Side-chain swaps in a minibinder against chitooligosaccharide deacetylase

The target is chitooligosaccharide deacetylase from Rhodospirillales.

Target sequence: MILLLVSALAAPAAWGQGGTPVLAYHRFDPTTPGPTTITTPVFERQLDWLDAHGIKVVPLQSVVEAVRGGERPTEAVGPAAAITVDDGHVSVYTQLYPVILRRHVPVTLFIYPSAISNAAYALTWEQLAEMVRSGLVDVQSHTYWHPDFRKERARRTPDDYRAFVNSQLVRSKAALERHLGVKVDLLAWPFGVIDADLQSAAEHAGYRAAFAYEGGLAAPGVLPYAIPRIPVSNQARDTAFAALLAQAPEKRDHPR

Starting binder sequence: MKRRIRITIDRPSDSETHYIAQRLKEELTEVFPDKSVTSKMTNADGDPKVAEIEYTITDDKEEE

Folding the sequences together gives this model.
Amino acid sequence: MILLLVSALAAPAAWGQGGTPVLAYHRFDPTTPGPTTITTPVFERQLDWLDAHGIKVVPLQSVVEAVRGGERPTEAVGPAAAITVDDGHVSVYTQLYPVILRRHVPVTLFIYPSAISNAAYALTWEQLAEMVRSGLVDVQSHTYWHPDFRKERARRTPDDYRAFVNSQLVRSKAALERHLGVKVDLLAWPFGVIDADLQSAAEHAGYRAAFAYEGGLAAPGVLPYAIPRIPVSNQARDTAFAALLAQAPEKRDHPR
Amino acid sequence: MKRRIRITIDRPSDSETHYIAQRLKEELTEVFPDKSVTSKMTNADGDPKVAEIEYTITDDKEEE
Repeated sequence: MILLLVSALAAPAAWGQGGTPVLAYHRFDPTTPGPTTITTPVFERQLDWLDAHGIKVVPLQSVVEAVRGGERPTEAVGPAAAITVDDGHVSVYTQLYPVILRRHVPVTLFIYPSAISNAAYALTWEQLAEMVRSGLVDVQSHTYWHPDFRKERARRTPDDYRAFVNSQLVRSKAALERHLGVKVDLLAWPFGVIDADLQSAAEHAGYRAAFAYEGGLAAPGVLPYAIPRIPVSNQARDTAFAALLAQAPEKRDHPR
Repeated sequence: MKRRIRITIDRPSDSETHYIAQRLKEELTEVFPDKSVTSKMTNADGDPKVAEIEYTITDDKEEE
């Protein structure tokens, strides 16, 4: 009874017409939540909520097509969502991957290659390749080593900063494509740091879209190199999860 | 010829370890511009509370 009322109150009428939620996750654990860690039972509860409300999880590329003026992001008529996961933490393989295999859920990983097969907390290239071969996992860029571009701009000359930004974007794309044999043309900005120079750099480096950390629904009219996402926490269950998905799109275009 | 630099950090977060590793790698690359500098991040002696960053510096420049 209450779930039906929540569905009616969440009235996602604007999702298929006015925007798509792009959910942002980081780490997973079977029992222990954290600031960026969701438990697998809560994640599955979120998937159940989407199913119960007729919301299809679609590949992120479909959302990008819709934002850039293409067809809507669903082969099926109706509301859609996309799932993204940042950073390449090993729990993506040990905790998330078994769930999405069982449930047939497509997911996009935003990876900074500097950690892969290098940091103890991170995925290996073998694990990433296995997930790509499943057909459910798309691997995209999170820059080369996840810098805070505000800090890097502050400590570099303008010319050195531009070269640094270009290196982060180009090396990441190249490393991911070389190791995995995939096409990389989507980017998520580290810490959600975005400005007009960064957006121009991503376009010139061969990306066709880039994502913010937050800002609501991915709707027509958003900047293609600053597409909003919705960060998801372990507290986002039932009503709280519904409230996240009802956020209005936010546009950030202050390039001056 | 290989030269190695090892740094241990007690009880770091993953992001602290990663940021330190990348910032110091950049500095070492500036100090040794004609050499290859690579890094590896592990747990010192298998202790999950102690991070180790090992830099390997070689005379052969790696392709990117």

Every structure and every change in binding described here comes from computation, not from measurement.

1. Binder Met41 pairs its backbone with target Asn118 and Ala120 and rests on Ala119, while binder Thr42 grazes target Ala120. What happens to binding in the M41A+T42A mutant? It likely goes down, so the starting design remains the running best. The mutant cannot be placed reliably on the target. Alanine can still make backbone hydrogen bonds, so lost side-chain packing or a less stable strand may be responsible.

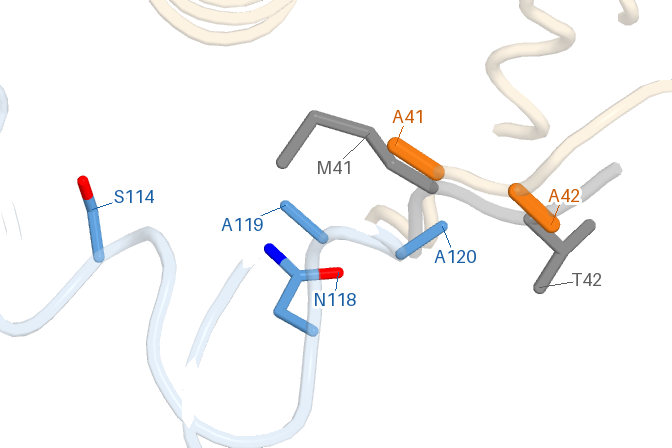
M41A+T42A, with old side chains in gray, new ones in orange, and target Ser114, Asn118, Ala119 and Ala120 in blue. These views use one predicted model apiece and draw its polar contacts as dashes; the description keeps to bonds found in a majority of the models.

2. Binder His18 lies against target Tyr112, Ser114, Ala115 and Tyr121, hydrogen bonding to Ser114, Tyr121 and the Trp145 backbone. Binder Asn43 just reaches target Ala120. Where does H18N+N43Y stand relative to the running best? It is predicted to be far ahead, and both swaps carry forward. Asn18 retains only the bond to the target's Trp145 backbone, Tyr43 settles on target Ala120, and binder Lys40 lets go of target Ser117 and Asn118. The new ring may add useful packing, or the smaller Asn18 may seat the helix better, but neither can be credited alone.

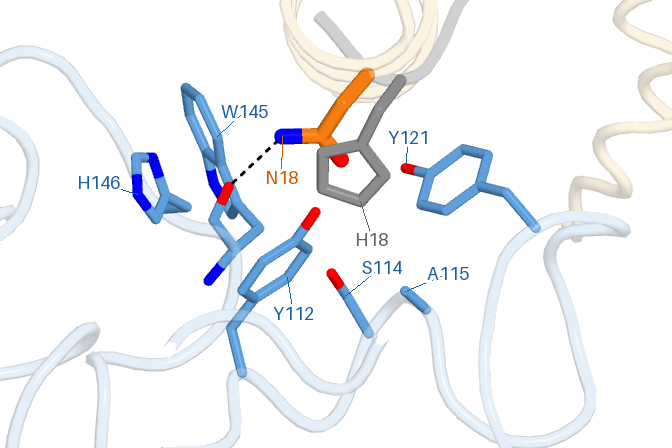
H18N beside target Tyr112, Ser114, Ala115, Tyr121 and Trp145.

3. In the binder's first helix, Asn18 bonds to the target's Trp145 backbone, while binder Glu27 has no lasting contact. Would you expect N18P+E27Q to help the binder engage the target? No, it should hinder engagement severely. No dependable bound arrangement emerges. Proline cannot supply asparagine's hydrogen bond and probably distorts the helix this far into it.

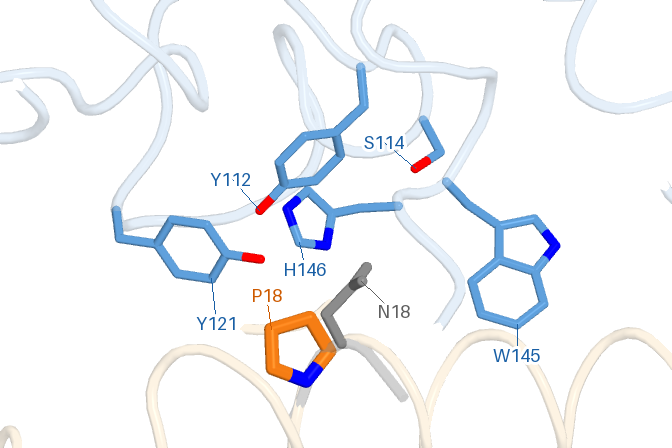
N18P laid onto the earlier design's pose, near target Tyr112, Ser114 and Trp145.

4. Binder Arg23 leans on the similarly charged target Arg155. Binder Glu26 forms salt bridges with target Arg155 and Arg156, close to the acidic Glu152. What happens to binding with R23K+E26L? It likely goes down. Lys23 pairs with target Glu152 but sits near the arginines, and Leu26 merely brushes target Trp145 and Arg156. Binder Asp14 gains packing on target Arg27, and binder Tyr19 a hydrogen bond to target Glu152. Losing the glutamate's salt bridges plausibly outweighs these gains.

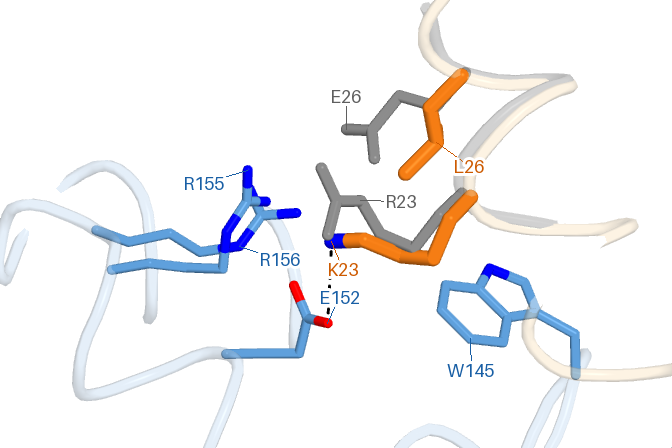
R23K+E26L with target Trp145, Glu152, Arg155 and Arg156.

5. Binder Asp14 forms a salt bridge with target Arg27 and touches Tyr121, and binder Tyr43 rests on target Ala120. Where does D14E+Y43M stand against the running best? Far behind, by prediction. Its placement is too uncertain to assign contacts, so the longer acid, the missing ring or both could be at fault.

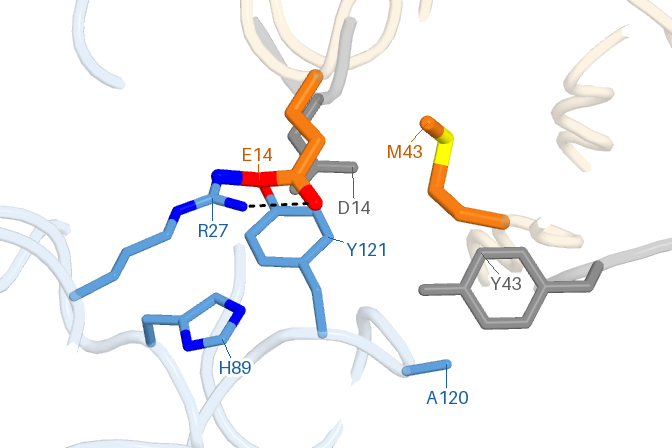
D14E+Y43M with target Arg27, His89, Ala120 and Tyr121.

6. Binder Asp14 pairs with target Arg27, whereas binder Arg23 meets a like charge in target Arg155. Would you expect D14L+R23A to help engagement? No, it should hinder it greatly. The model finds no convincing way to dock this mutant. Any relief from removing the arginine is presumably overwhelmed by its lost packing or by setting a nonpolar leucine against a charged partner.

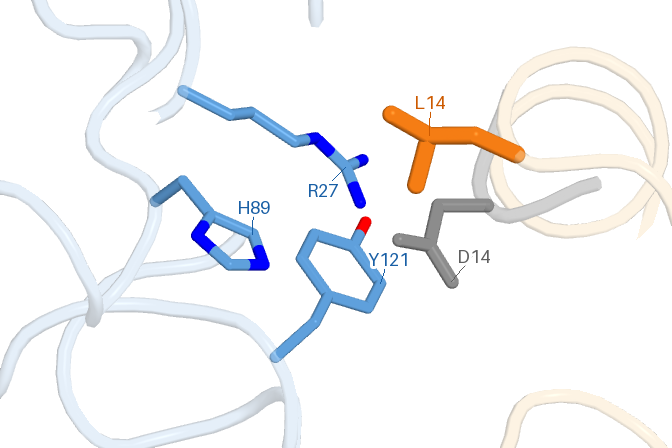
D14L laid onto the earlier design's pose, near target Arg27, His89 and Tyr121.

7. D14E alone lengthens the binder acid that meets target Arg27 and Tyr121. What happens to binding? It likely drops sharply. Glu14 keeps the same salt bridge and packing, so the contacts do not explain the loss, though the extra methylene may strain the fit. This swap could by itself account for the result of mutant 5.

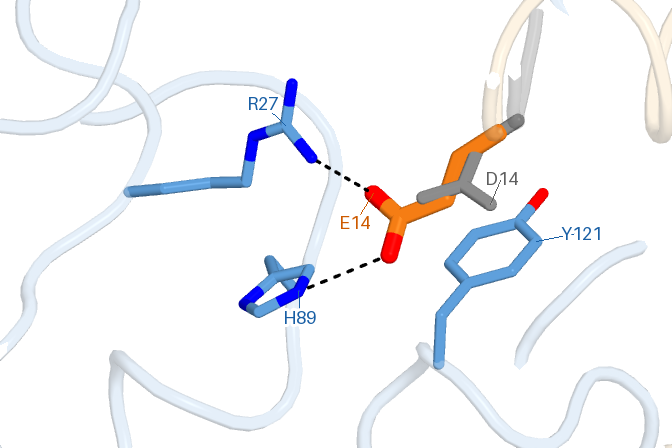
D14E beside target Arg27, His89 and Tyr121.

8. Near the start of the binder's helix, Ser15 skims target Phe191, and binder Glu16 has no regular partner. Where does S15P+E16T stand relative to the running best? It is predicted to be ahead and takes its place. Pro15 nestles against target Tyr112 and His146, and Thr16 grazes target Phe191. The backbone of binder Asp14 now bonds to target Tyr121, and binder Asn18 touches target Tyr112 and bonds to Ser114, although binder Glu26 loses its bridge to target Arg155. Proline suits a helix's first turn and lies well against aromatic rings, which may explain the gain, but Thr16 could contribute.

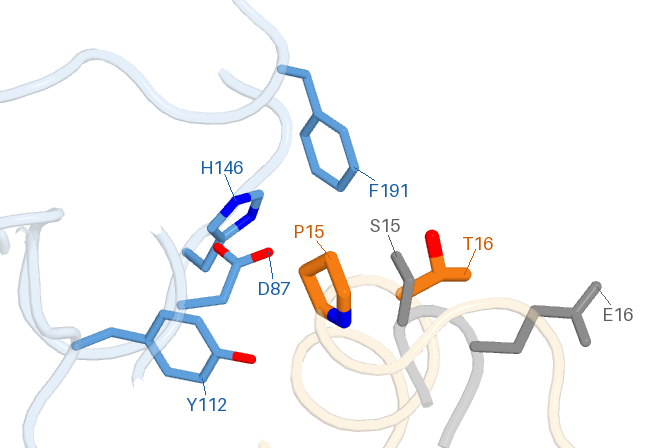
S15P+E16T with target Asp87, Tyr112, His146 and Phe191.

9. Binder Asp14 now combines its salt bridge to target Arg27 with packing and a backbone hydrogen bond to Tyr121. Would you expect D14Y to help engagement? No, it should hinder it. Tyr14 lies against target Arg27, His89 and Tyr121 without those polar bonds, and binder Pro15 trades target Tyr112 for Phe191. The ring's broader contact seems to repay only part of what aspartate provides.

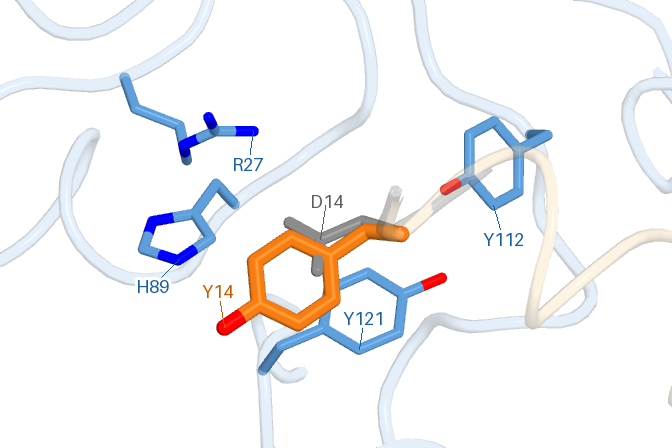
D14Y among target Arg27, His89, Tyr112 and Tyr121.

10. Binder Arg11, in a loop, lightly touches target Tyr121, and binder Pro15 sits on target Tyr112 and His146. What happens to binding with R11E+P15K? It likely falls a long way. Glu11 makes no persistent contact, while Lys15 forms a salt bridge with target Asp87, bonds to His146, and lies along His146 and Phe191. However, binder Asp14 loses its backbone bond to target Tyr121, and binder Tyr19 its packing on target Asp148 and Glu152. Accommodating lysine may shift the helix at the expense of these neighbors.

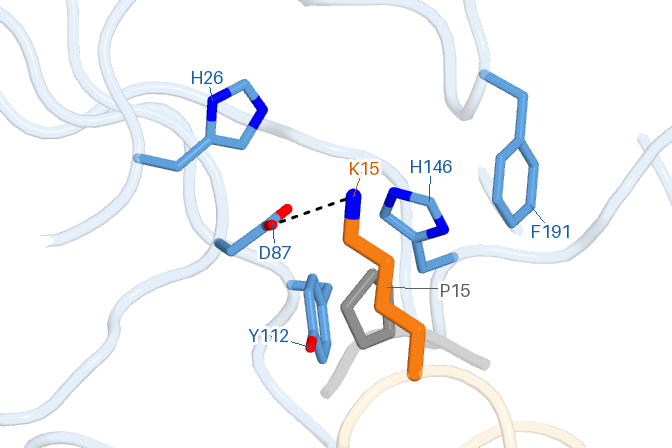
P15K with target Asp87, Tyr112, His146 and Phe191.

11. In the running best, binder Pro15 contacts target Tyr112 and His146, and binder Glu27 now forms a salt bridge with target Arg155. Where does P15Q+E27D stand? The prediction puts it behind. Gln15 rests on target Phe191 instead, and the shorter Asp27 loses target Arg155, which binder Glu26 picks up. Packing also disappears between binder Tyr19 and target Glu152, and between binder Met41 and Tyr43 and target Tyr121. This suggests a looser overall fit, to which either swap might contribute.

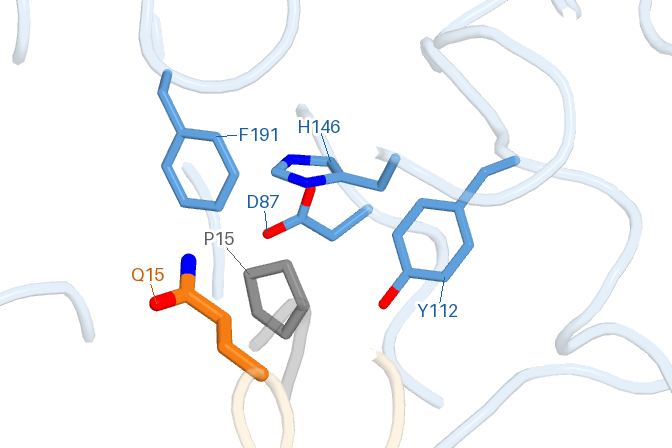
P15Q near target Asp87, Tyr112, His146 and Phe191.

12. Binder Pro15 lies on target Tyr112 and His146, while binder Asn18 touches target Tyr112 and bonds to Ser114 and the Trp145 backbone. Would you expect P15I+N18R to help engagement? No, it should be a major hindrance. No trustworthy complex is obtained. Both replacements are bulkier, so crowding around target Tyr112 is a reasonable guess.

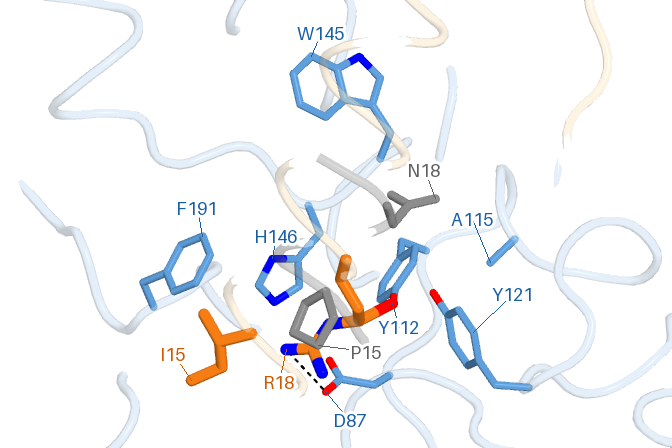
P15I+N18R among target Tyr112, Tyr121, Trp145 and His146.

13. Binder Asp14 and Glu26 form salt bridges with target Arg27 and Arg156, respectively. What happens to binding with D14T+E26Q? It likely goes down steeply. Thr14 and Gln26 hydrogen bond to the same arginines, and binder Pro15 slips off target Tyr112. Neutral partners appear to be poor substitutes for the acids, although the cost cannot be divided between the swaps.

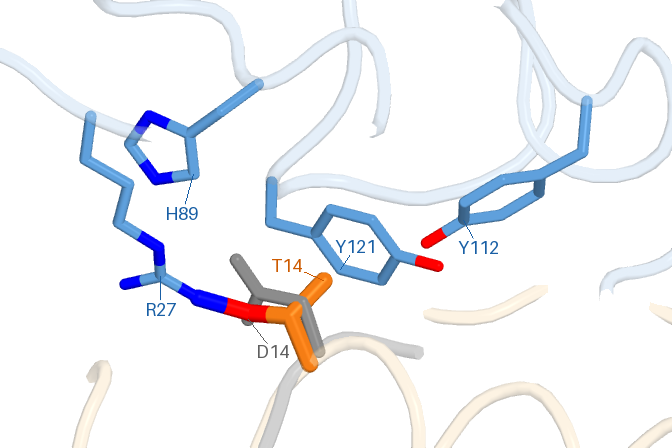
D14T beside target Arg27, His89, Tyr112 and Tyr121.

14. Binder Tyr19 spreads over target Trp145, Pro147, Asp148 and Glu152, hydrogen bonding to the last, and binder Tyr43 covers target Ala120 and Tyr121. Where does Y19W+Y43P stand against the running best? It is computed to trail far behind. Trp19 keeps the tyrosine's contacts and adds target Lys151, but Pro43 loses target Tyr121 and binder Pro15 loses target Tyr112. Proline fits poorly in strands, making it the likelier culprit, though tryptophan is not tested separately.

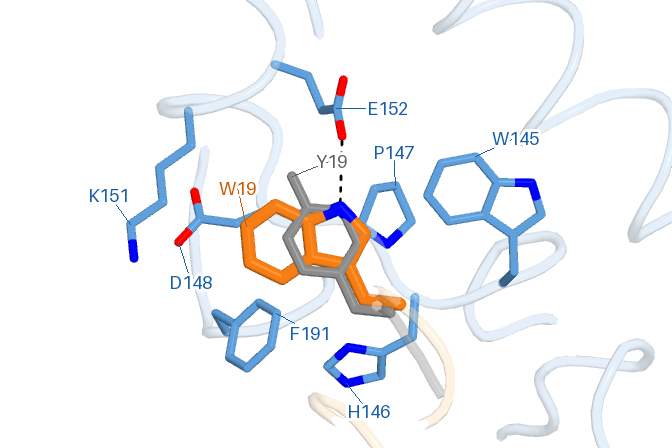
Y19W with target Trp145, Pro147, Asp148, Lys151 and Glu152.

15. Binder Gln22 rests against target Ser114 and Trp145. Would you expect Q22F to help engagement? Yes, it should help, and this mutant becomes the running best. Phe22 touches the same residues, and binder Glu26 regains its salt bridge to target Arg155. A flat, nonpolar ring probably complements the tryptophan better than a flexible amide does.

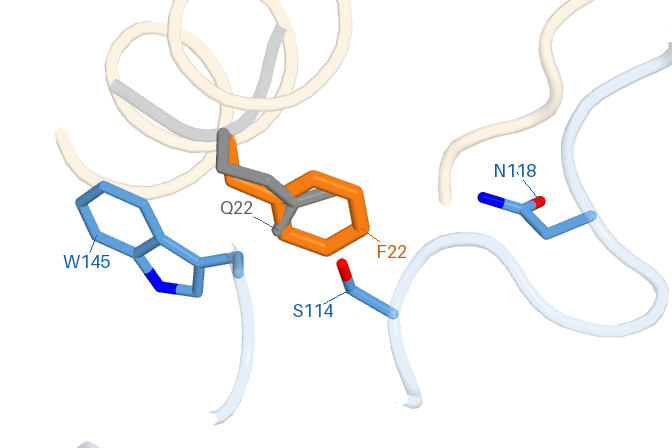
Q22F beside target Ser114, Asn118 and Trp145.

16. Binder Asp14 holds target Arg27 and Tyr121, and binder Tyr43 lies across target Ala120 and Tyr121. What happens to binding with D14N+Y43D? It likely weakens greatly. The binder's position on the target becomes uncertain. Asparagine keeps aspartate's size without its charge, while Asp43 puts a charge where a ring used to lie, and either could be costly.

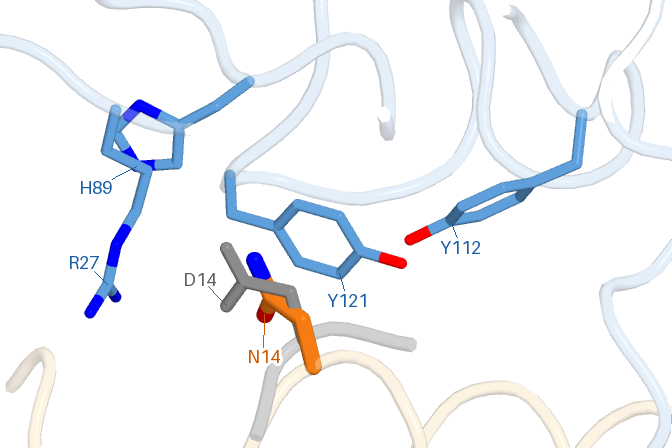
D14N laid onto the earlier design's pose, near target Arg27, His89 and Tyr121.

17. Binder Phe22 sits on target Ser114 and Trp145, and binder Glu26 bridges to target Arg155 and Arg156. Where does F22W+E26A stand relative to the running best? It is predicted to fall far behind. No reliable binding geometry is found. Alanine cannot form salt bridges and tryptophan may be too large for the site, but their effects are not separated.

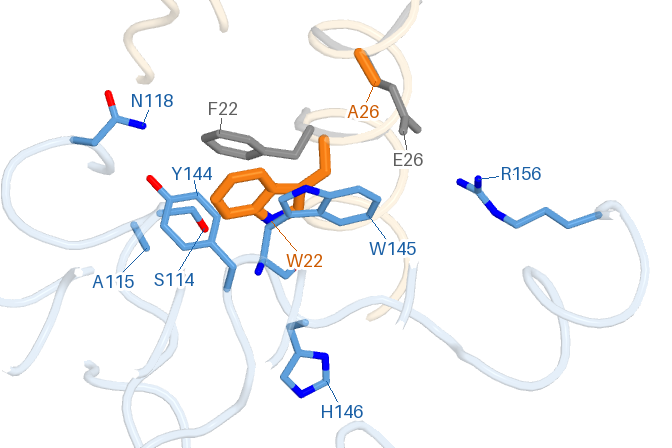
F22W+E26A laid onto the earlier design's pose, near target Ser114, Trp145 and Arg156.

The best design overall is mutant 15, which carries S15P+E16T+H18N+Q22F+N43Y. Its interface is modelled with confidence, and it is predicted to bind far better than the starting design.

Final binder sequence: MKRRIRITIDRPSDPTTNYIAFRLKEELTEVFPDKSVTSKMTYADGDPKVAEIEYTITDDKEEE

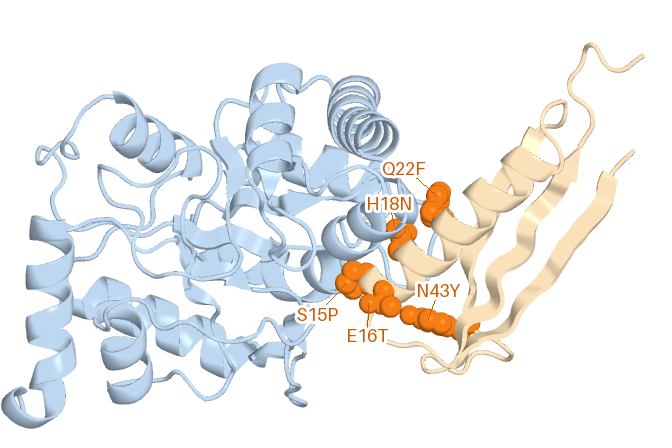
The final complex, with the target in pale blue, the binder in pale orange, and side chains that differ from the start as orange spheres.

The predictions favor a binder helix with acids at both ends of its contact face: Asp14 for target Arg27, and Glu26 for target Arg155 and Arg156. Length seems to matter as well as charge at position 14, since even glutamate fares badly there. Between the acids, they favor compact residues, Pro15 and Asn18, beside target Tyr112, and aromatic ones, Tyr19 and Phe22, against target Trp145. On the binder's strand, Met41 pairs its backbone with target Asn118 and Ala120, and Met41 and Tyr43 supply large side chains to cover the target's Ala119 to Tyr121 stretch. Of the retained swaps, only Q22F shows its benefit in isolation.

The predictions disfavor designs that neutralize those acids, put longer side chains at binder positions 15 and 18, trim the strand's packing residues, or place proline in mid-helix or in the strand, although most of this evidence comes from paired swaps. They also caution against trusting a new contact, even a salt bridge, when neighboring residues lose their hold on the target.